Side-chain edits in a minibinder against a bacterial DUF5615 protein

The target is a DUF5615 domain-containing protein from bacteria.

Target sequence: MKFLLDQNLPVRLIDAITAFDHEVEHVRLMGLATAGDREIWALAASRGAVVVSKDKDFLLLAQLSASGQPLVHLNLGNCSNDELYAIVRRDWTSVVARLTDGAAIVEVRP

Starting binder: SGGGEEGEEEQEERDVEKLAKKTPLHKKFLKLVKEAKAALKGIMPESKTERILNKYRRKREKAFKKNDDKLFKKAIKEFKKKVKRLKKIRKKAQ

Predicted complex (target, then binder):
Amino acid sequence: MKFLLDQNLPVRLIDAITAFDHEVEHVRLMGLATAGDREIWALAASRGAVVVSKDKDFLLLAQLSASGQPLVHLNLGNCSNDELYAIVRRDWTSVVARLTDGAAIVEVRP
Amino acid sequence: SGGGEEGEEEQEERDVEKLAKKTPLHKKFLKLVKEAKAALKGIMPESKTERILNKYRRKREKAFKKNDDKLFKKAIKEFKKKVKRLKKIRKKAQ
Repeated sequence: MKFLLDQNLPVRLIDAITAFDHEVEHVRLMGLATAGDREIWALAASRGAVVVSKDKDFLLLAQLSASGQPLVHLNLGNCSNDELYAIVRRDWTSVVARLTDGAAIVEVRP
Repeated sequence: SGGGEEGEEEQEERDVEKLAKKTPLHKKFLKLVKEAKAALKGIMPESKTERILNKYRRKREKAFKKNDDKLFKKAIKEFKKKVKRLKKIRKKAQ
């Protein structure tokens, strides 16, 4: 499975998610740090990648998507990067299972 | 403690540099996972395949904890040899 991290997530999430053997890209490492939400969504669709973001604006894009492009929404409120990494390590097996079962939106909470 | 505040932005810049250097190694490791899974598909249960892969995942994790790209490269080399052997096993099972 492939994941695409938006610019508002720390790049170190790549290590946390890669530990689960999934391809992970980050827009900052692709030279796309200033890309808008629609551009990120279209890029993920073209690459067959699941968008990972804290941003609620992607929920609307996921709900309206004709392509069935899935989203992982990190609904965590204010948390430190270390808390974020720990939550991802805790939950990513379940996240992948839900996506594999065909979920269009997977929410991750504290 | 440490004598000064190190902001999350400075740490993020260092992490960007580190991750850029690791990207080719991550891609190589993930390619080997796919190849191993393909070689073992239909030969053994998925749970046994995962146990074999976990040996190399643990070596990758050790390399990450030590921030040691040489150790990561070594893990990839060992995994590549294993995948080569798994492909031979598949061929003989046909």

Every structure here is computed, and each change in binding is a prediction rather than a measurement.

The first variant, R57Y in the binder's second helix, is far inferior by the score to the starting design, which remains the baseline. The arginine lies against target D21 and forms a salt bridge with it. With tyrosine, the binder cannot be placed reliably on the target. Tyrosine offers bulk and a hydroxyl but no positive charge, so losing the partner for D21 is a likely cause.

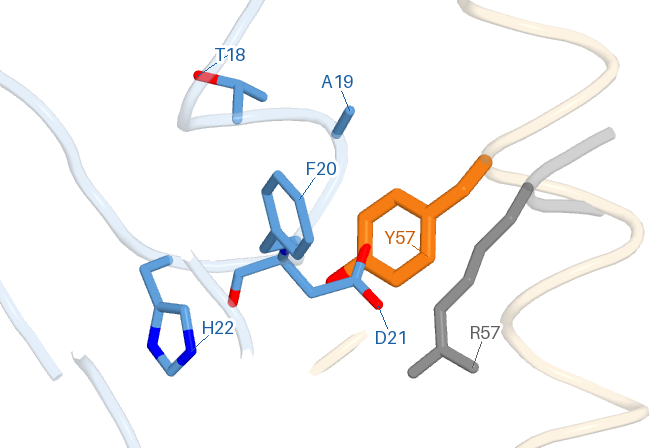
R57Y laid onto the earlier design's pose near target T18, A19 and D21, with the old side chain gray, the new one orange and target residues blue. Throughout, dashed lines are the polar contacts of just the one model drawn; only those that persist from model to model count as bonds in the text.

L30N, in the first helix, also scores as far inferior. The leucine rests against target D21 and E23, while the asparagine variant has no dependable bound arrangement. Acidic residues have carbon atoms behind their charged tips, and leucine may cover these in a way that a small polar amide cannot.

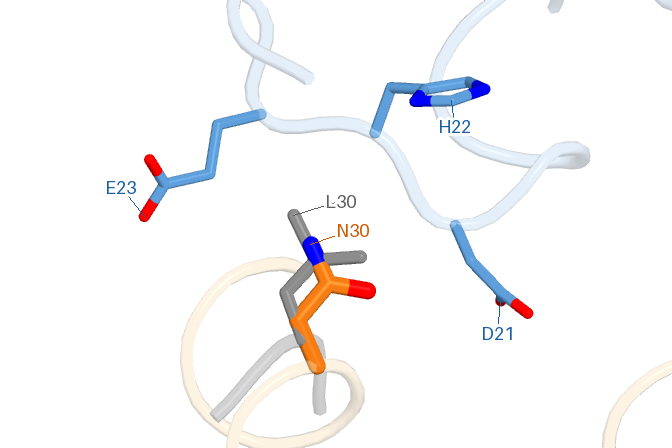
L30N beside target D21, H22 and E23.

T23V/N67D changes the first helix and a loop together, and is superior by the score. Binder T23 only grazes target L29, whereas valine, similar in shape but with a methyl replacing the hydroxyl, settles against target I14. Binder N67 has no lasting contact, but D67 forms a salt bridge with target R12. Binder D15 and K27 also gain bridges to target R12 and E25 respectively, although binder K22 now sits near the like charge of R12. Both edits make chemical sense, and their contributions cannot be separated. The pair joins the baseline.

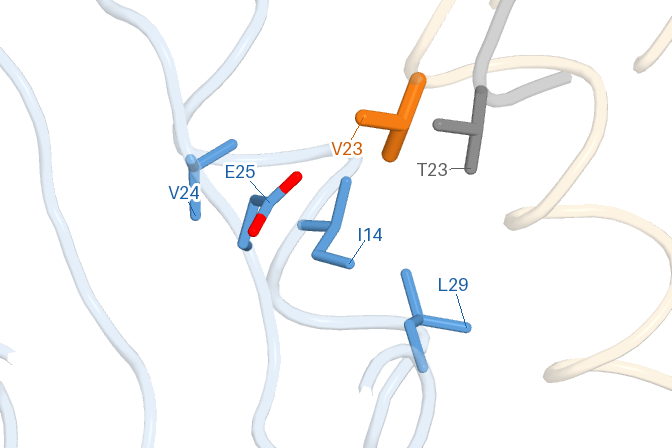
T23V among target I14, V24, E25 and L29.

Against this new baseline, L30K is inferior by a wide margin. The leucine here touches target D21, H22 and E23, and lysine leaves the binder without a trustworthy placement. A positive charge might seem suited to two acidic neighbours, but the result suggests that nonpolar fit matters more at this spot.

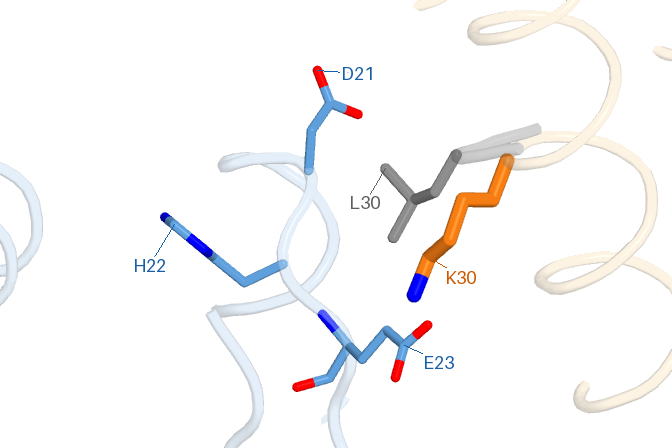
L30K next to target D21, H22 and E23.

K34R, further along the first helix, is about level by the score and is not kept. The lysine makes no persistent contact in this baseline, while arginine reaches target E23 to form a salt bridge. An exposed ion pair competes with water, which may be why it adds so little.

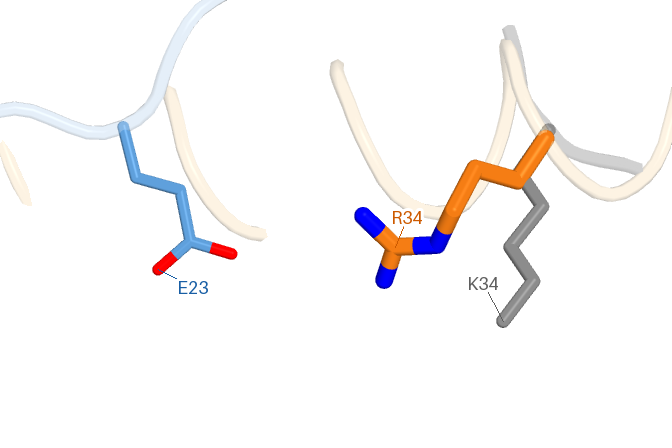
K34R and target E23.

The score puts L30Q down as far inferior. Glutamine keeps contact with target E23 and hydrogen bonds to the backbone of target H22, but gives up the leucine's packing on D21 and H22. Elsewhere, binder H26 gains hydrogen bonds to target D15 and T18, and binder K34 pairs with target E23, while binder D15 loses its bridge to target R12 and binder L19 leaves target L29. The added polar contacts apparently do not make up for what is lost.

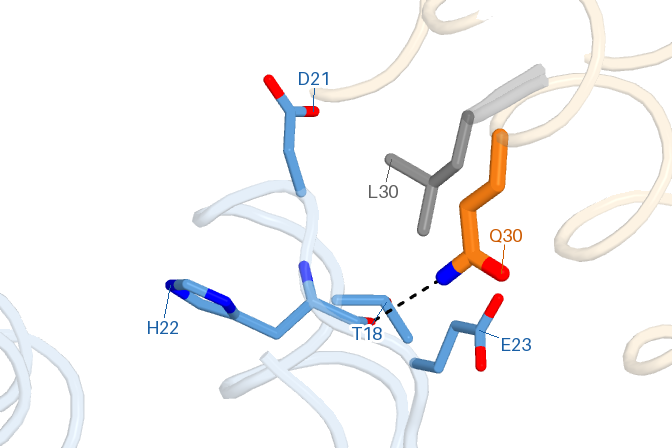
L30Q with target T18, D21, H22 and E23.

L30T/R60N, with an edit in each of the first two helices, is inferior by the score. Threonine touches target H22 and E23 and hydrogen bonds to the latter, which binder K27 now also contacts. Binder R60 has a salt bridge to target D21, whereas the shorter, neutral asparagine finds no steady partner. Both edits therefore take a contact away from D21, and either could be responsible.

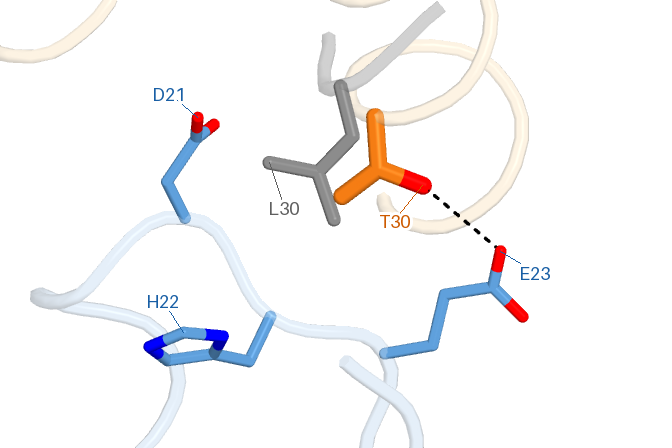
L30T facing target D21, H22 and E23.

D15H, in the binder's first helix, comes out far inferior. The aspartate lies against target R12 and pairs with its charge, and with histidine no convincing complex is predicted. A bulkier, mostly neutral ring is probably a poor replacement for a carboxylate beside that arginine.

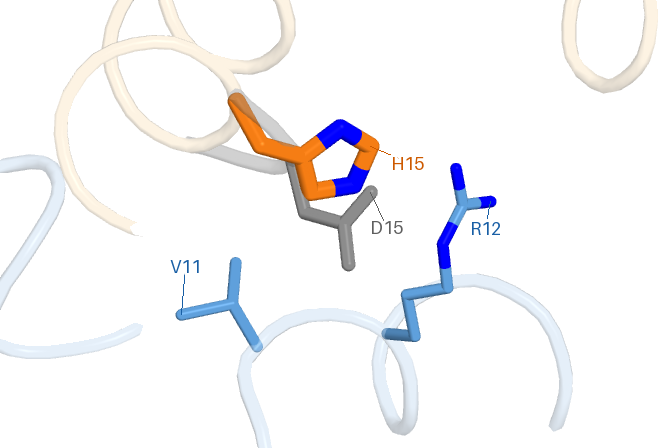
Binder D15H near target V11 and R12.

With K27L/R57I, the design is again far inferior by the score. The edits remove two salt bridges, from K27 in the binder's first helix to target E25 and from R57 in the second to target D21, and the binder's position becomes uncertain. This agrees with R57Y in suggesting a need for the arginine, but it does not show what K27L would do alone.

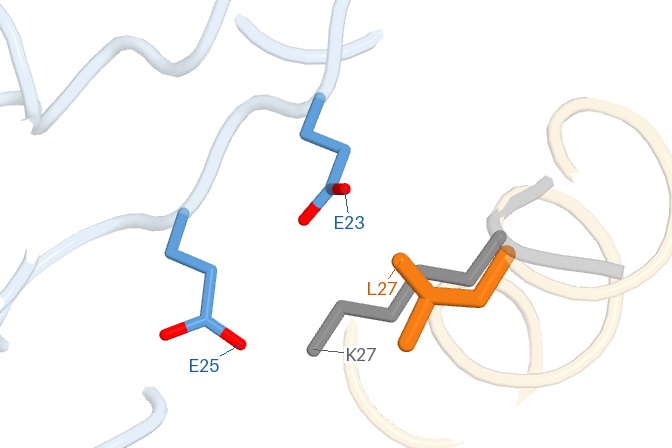
K27L laid onto the earlier design's pose, with target E23 and E25.

K22R, in the first helix, is far superior by the score and is carried forward. Lysine and arginine make the same kinds of contact, a salt bridge to target D15 and a close approach to the positive target R12. The differences lie nearby: binder H26 gains a hydrogen bond to target D15 and binder F64 comes to rest on it, while binder L19 loses target R12 and L29, and binder L30 loses target H22. The broad guanidinium group may help organize the binder around target D15, though the contacts do not explain the size of the gain.

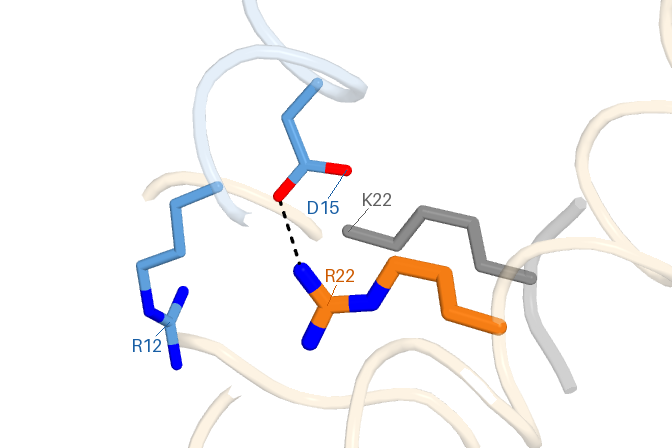
K22R with target R12 and D15.

On the baseline that now includes R22, L30E scores as far inferior. Leucine sits against target D21 and E23, but glutamate only brushes target T18 and H22. Target T18 also gains a hydrogen bond from binder H26 and loses its contact with binder F64. Placing a carboxylate between two acids plausibly adds repulsion to the loss of nonpolar packing.

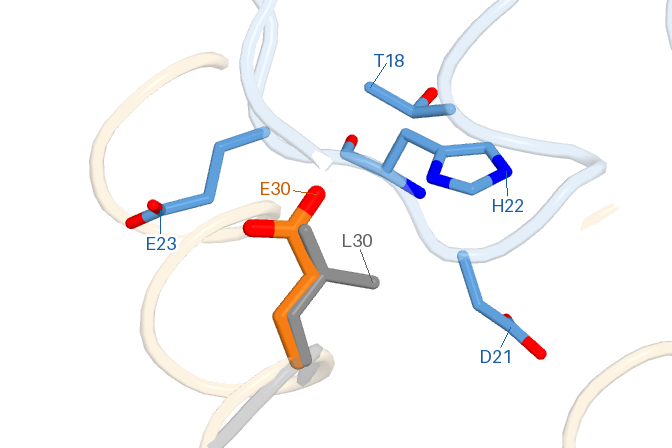
L30E amid target T18, D21, H22 and E23.

K34R, repeated on this baseline, is roughly equal by the score. This time the lysine has the salt bridge to target E23, and arginine hardly reaches it. Since neither gaining nor losing the bridge makes a clear difference, it seems to contribute little to predicted binding. The lysine stays.

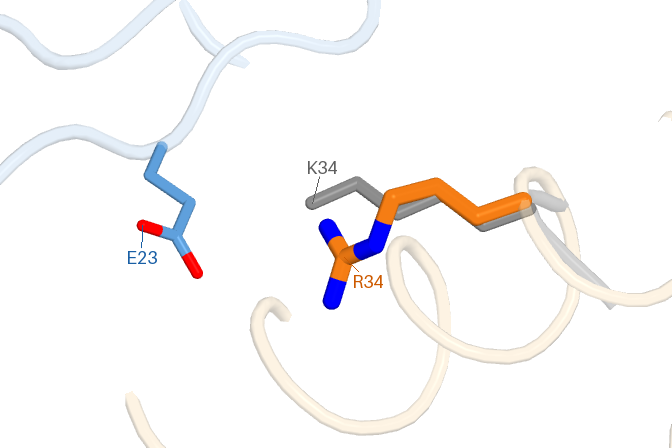
K34R alongside target E23.

E78K, in the third helix, leaves the score essentially unchanged and is not adopted. Neither side chain has a lasting contact with the target, although binder L30 regains target H22. A charge reversal away from the interface appears to be tolerated here.

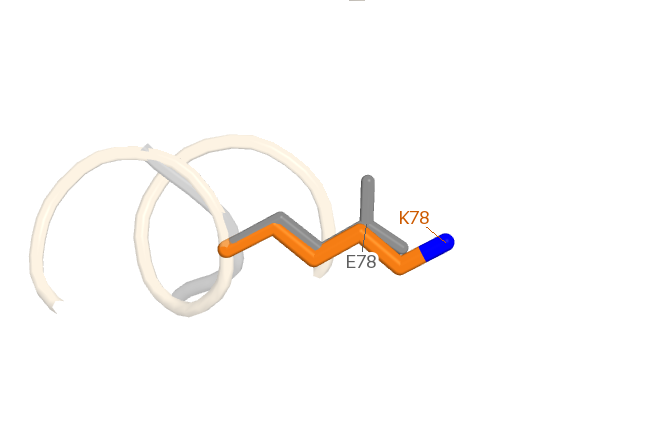
E78K, with no target residue close enough to be drawn.

L30N, now made alongside R22, V23 and D67, is inferior to the baseline. Asparagine hydrogen bonds to the backbone of target H22 in place of the leucine's packing on D21 and E23. As with L30E, target T18 gains a hydrogen bond from binder H26 and loses binder F64. The penalty is milder than in the starting design, but again a hydrogen bond does not seem to replace the leucine's fit.

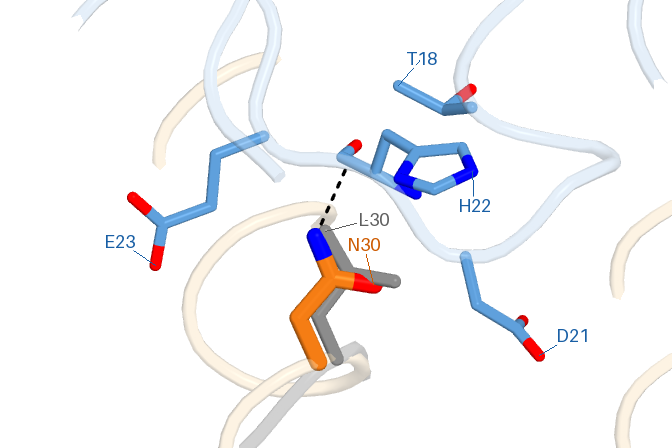
L30N with target T18, D21, H22 and E23.

V16A, in the first helix, is on a par with the baseline. Valine touches target V11 and L29, and alanine touches target V11 and R28. The smaller side chain still supplies a nonpolar contact, which may be all this position needs. Valine is retained.

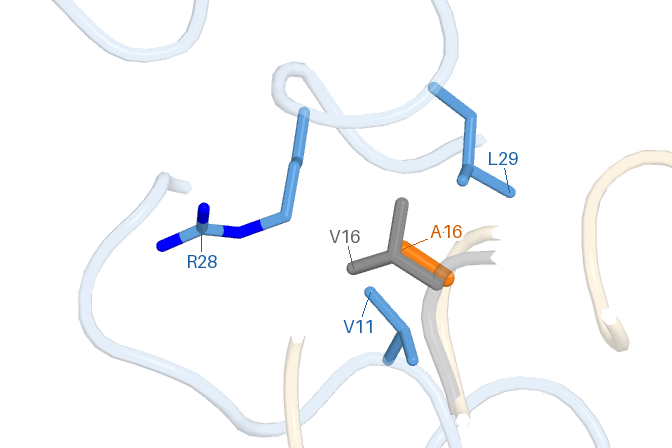
V16A by target V11, R28 and L29.

The binder edit D15E also scores about the same and is not taken up. Glutamate preserves the salt bridge to target R12 without the aspartate's packing against it. Meanwhile binder L19 regains contact with R12, and binder E13 pairs with target R28. Read together with D15H, this suggests that negative charge matters more here than exact length.

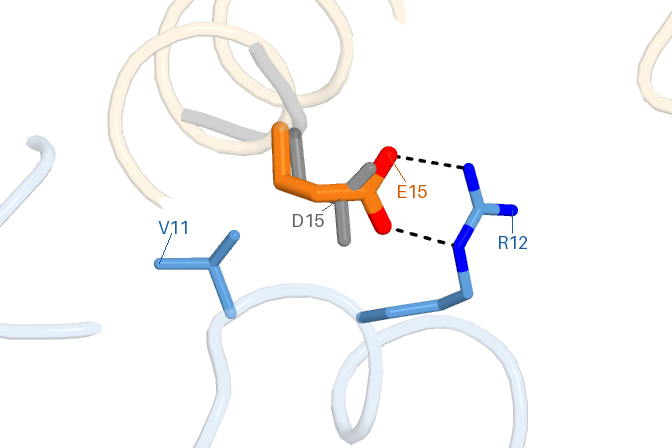
Binder D15E near target V11 and R12.

F64V, in the second helix, is superior by the score and enters the baseline. Phenylalanine lies over target D15 and T18, while valine touches only D15. In addition, binder E61 now meets target A19, and binder E13 forms a salt bridge with target R28. The smaller side chain may let the helix sit more comfortably against the target. The E13 bridge alone is a weak explanation, since it also appears with D15E without a gain.

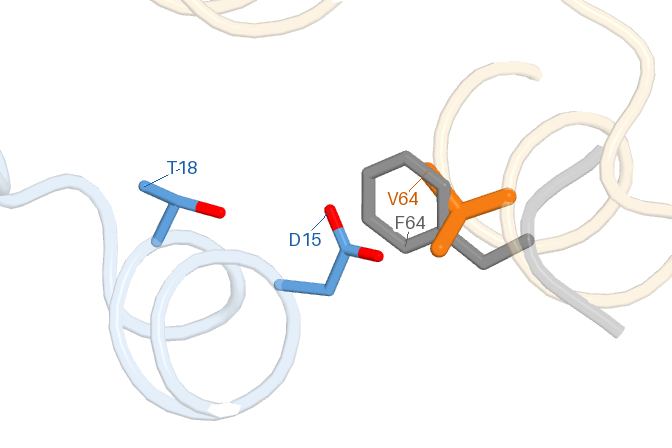
F64V opposite target D15 and T18.

V16I/L30H, both in the first helix, is inferior by the score to that baseline. Isoleucine keeps the valine's contacts with target V11, R28 and L29. Histidine still touches target E23 but exchanges the leucine's packing on target D21 for a hydrogen bond to its backbone. The other edits at position 30 make histidine the likelier cause, although neither edit is tested alone.

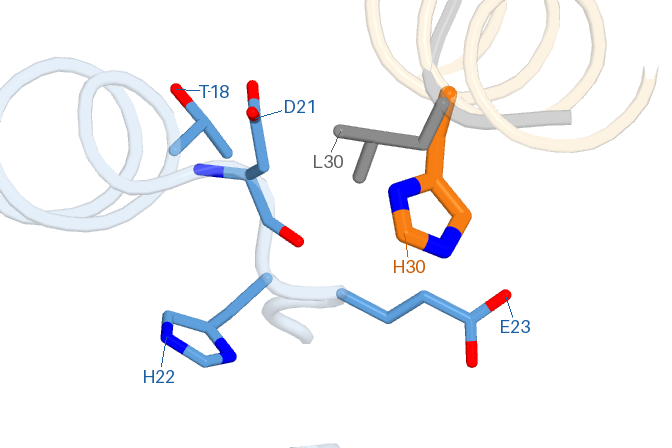
L30H with target T18, D21, H22 and E23.

The best design overall carries K22R/T23V/F64V/N67D. It is far superior to the start by the score, and its interface is predicted with confidence.

Final binder: SGGGEEGEEEQEERDVEKLAKRVPLHKKFLKLVKEAKAALKGIMPESKTERILNKYRRKREKAVKKDDDKLFKKAIKEFKKKVKRLKKIRKKAQ

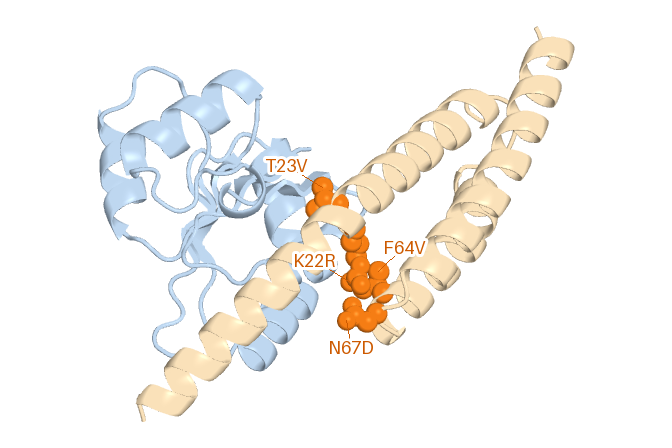
The whole final complex, with the target pale blue, the binder pale orange and the side chains that differ from the start as orange spheres.

The predictions favor a binder that lays a nonpolar stripe along the target and surrounds it with matching charges. In the first helix, binder V16, L19 and V23 cover target V11, I14 and L29, with alanine tolerated at position 16. The best-supported preference is leucine at binder position 30, against target D21 and E23. Every variant with a polar or charged residue there is inferior, even when it makes a new hydrogen bond, though other nonpolar residues are untested. At binder position 64, compact valine is favored over phenylalanine.

Among the charges, the predictions favor arginine at binder position 22 facing target D15, with binder H26 hydrogen bonding nearby, and either acid at binder position 15 facing target R12. Binder R57 and R60 both pair with target D21, binder K27 with target E25, and binder D67 with target R12. The evidence for R60, K27 and D67, like that for V23, comes only from paired edits.

The changes to avoid are removing the charged partners of target D21 and R12 and trading the packing of binder L30 for polar contacts. The edits tried at binder positions 34 and 78 make little difference to predicted binding, and an extra salt bridge is not in itself a sign of a better design.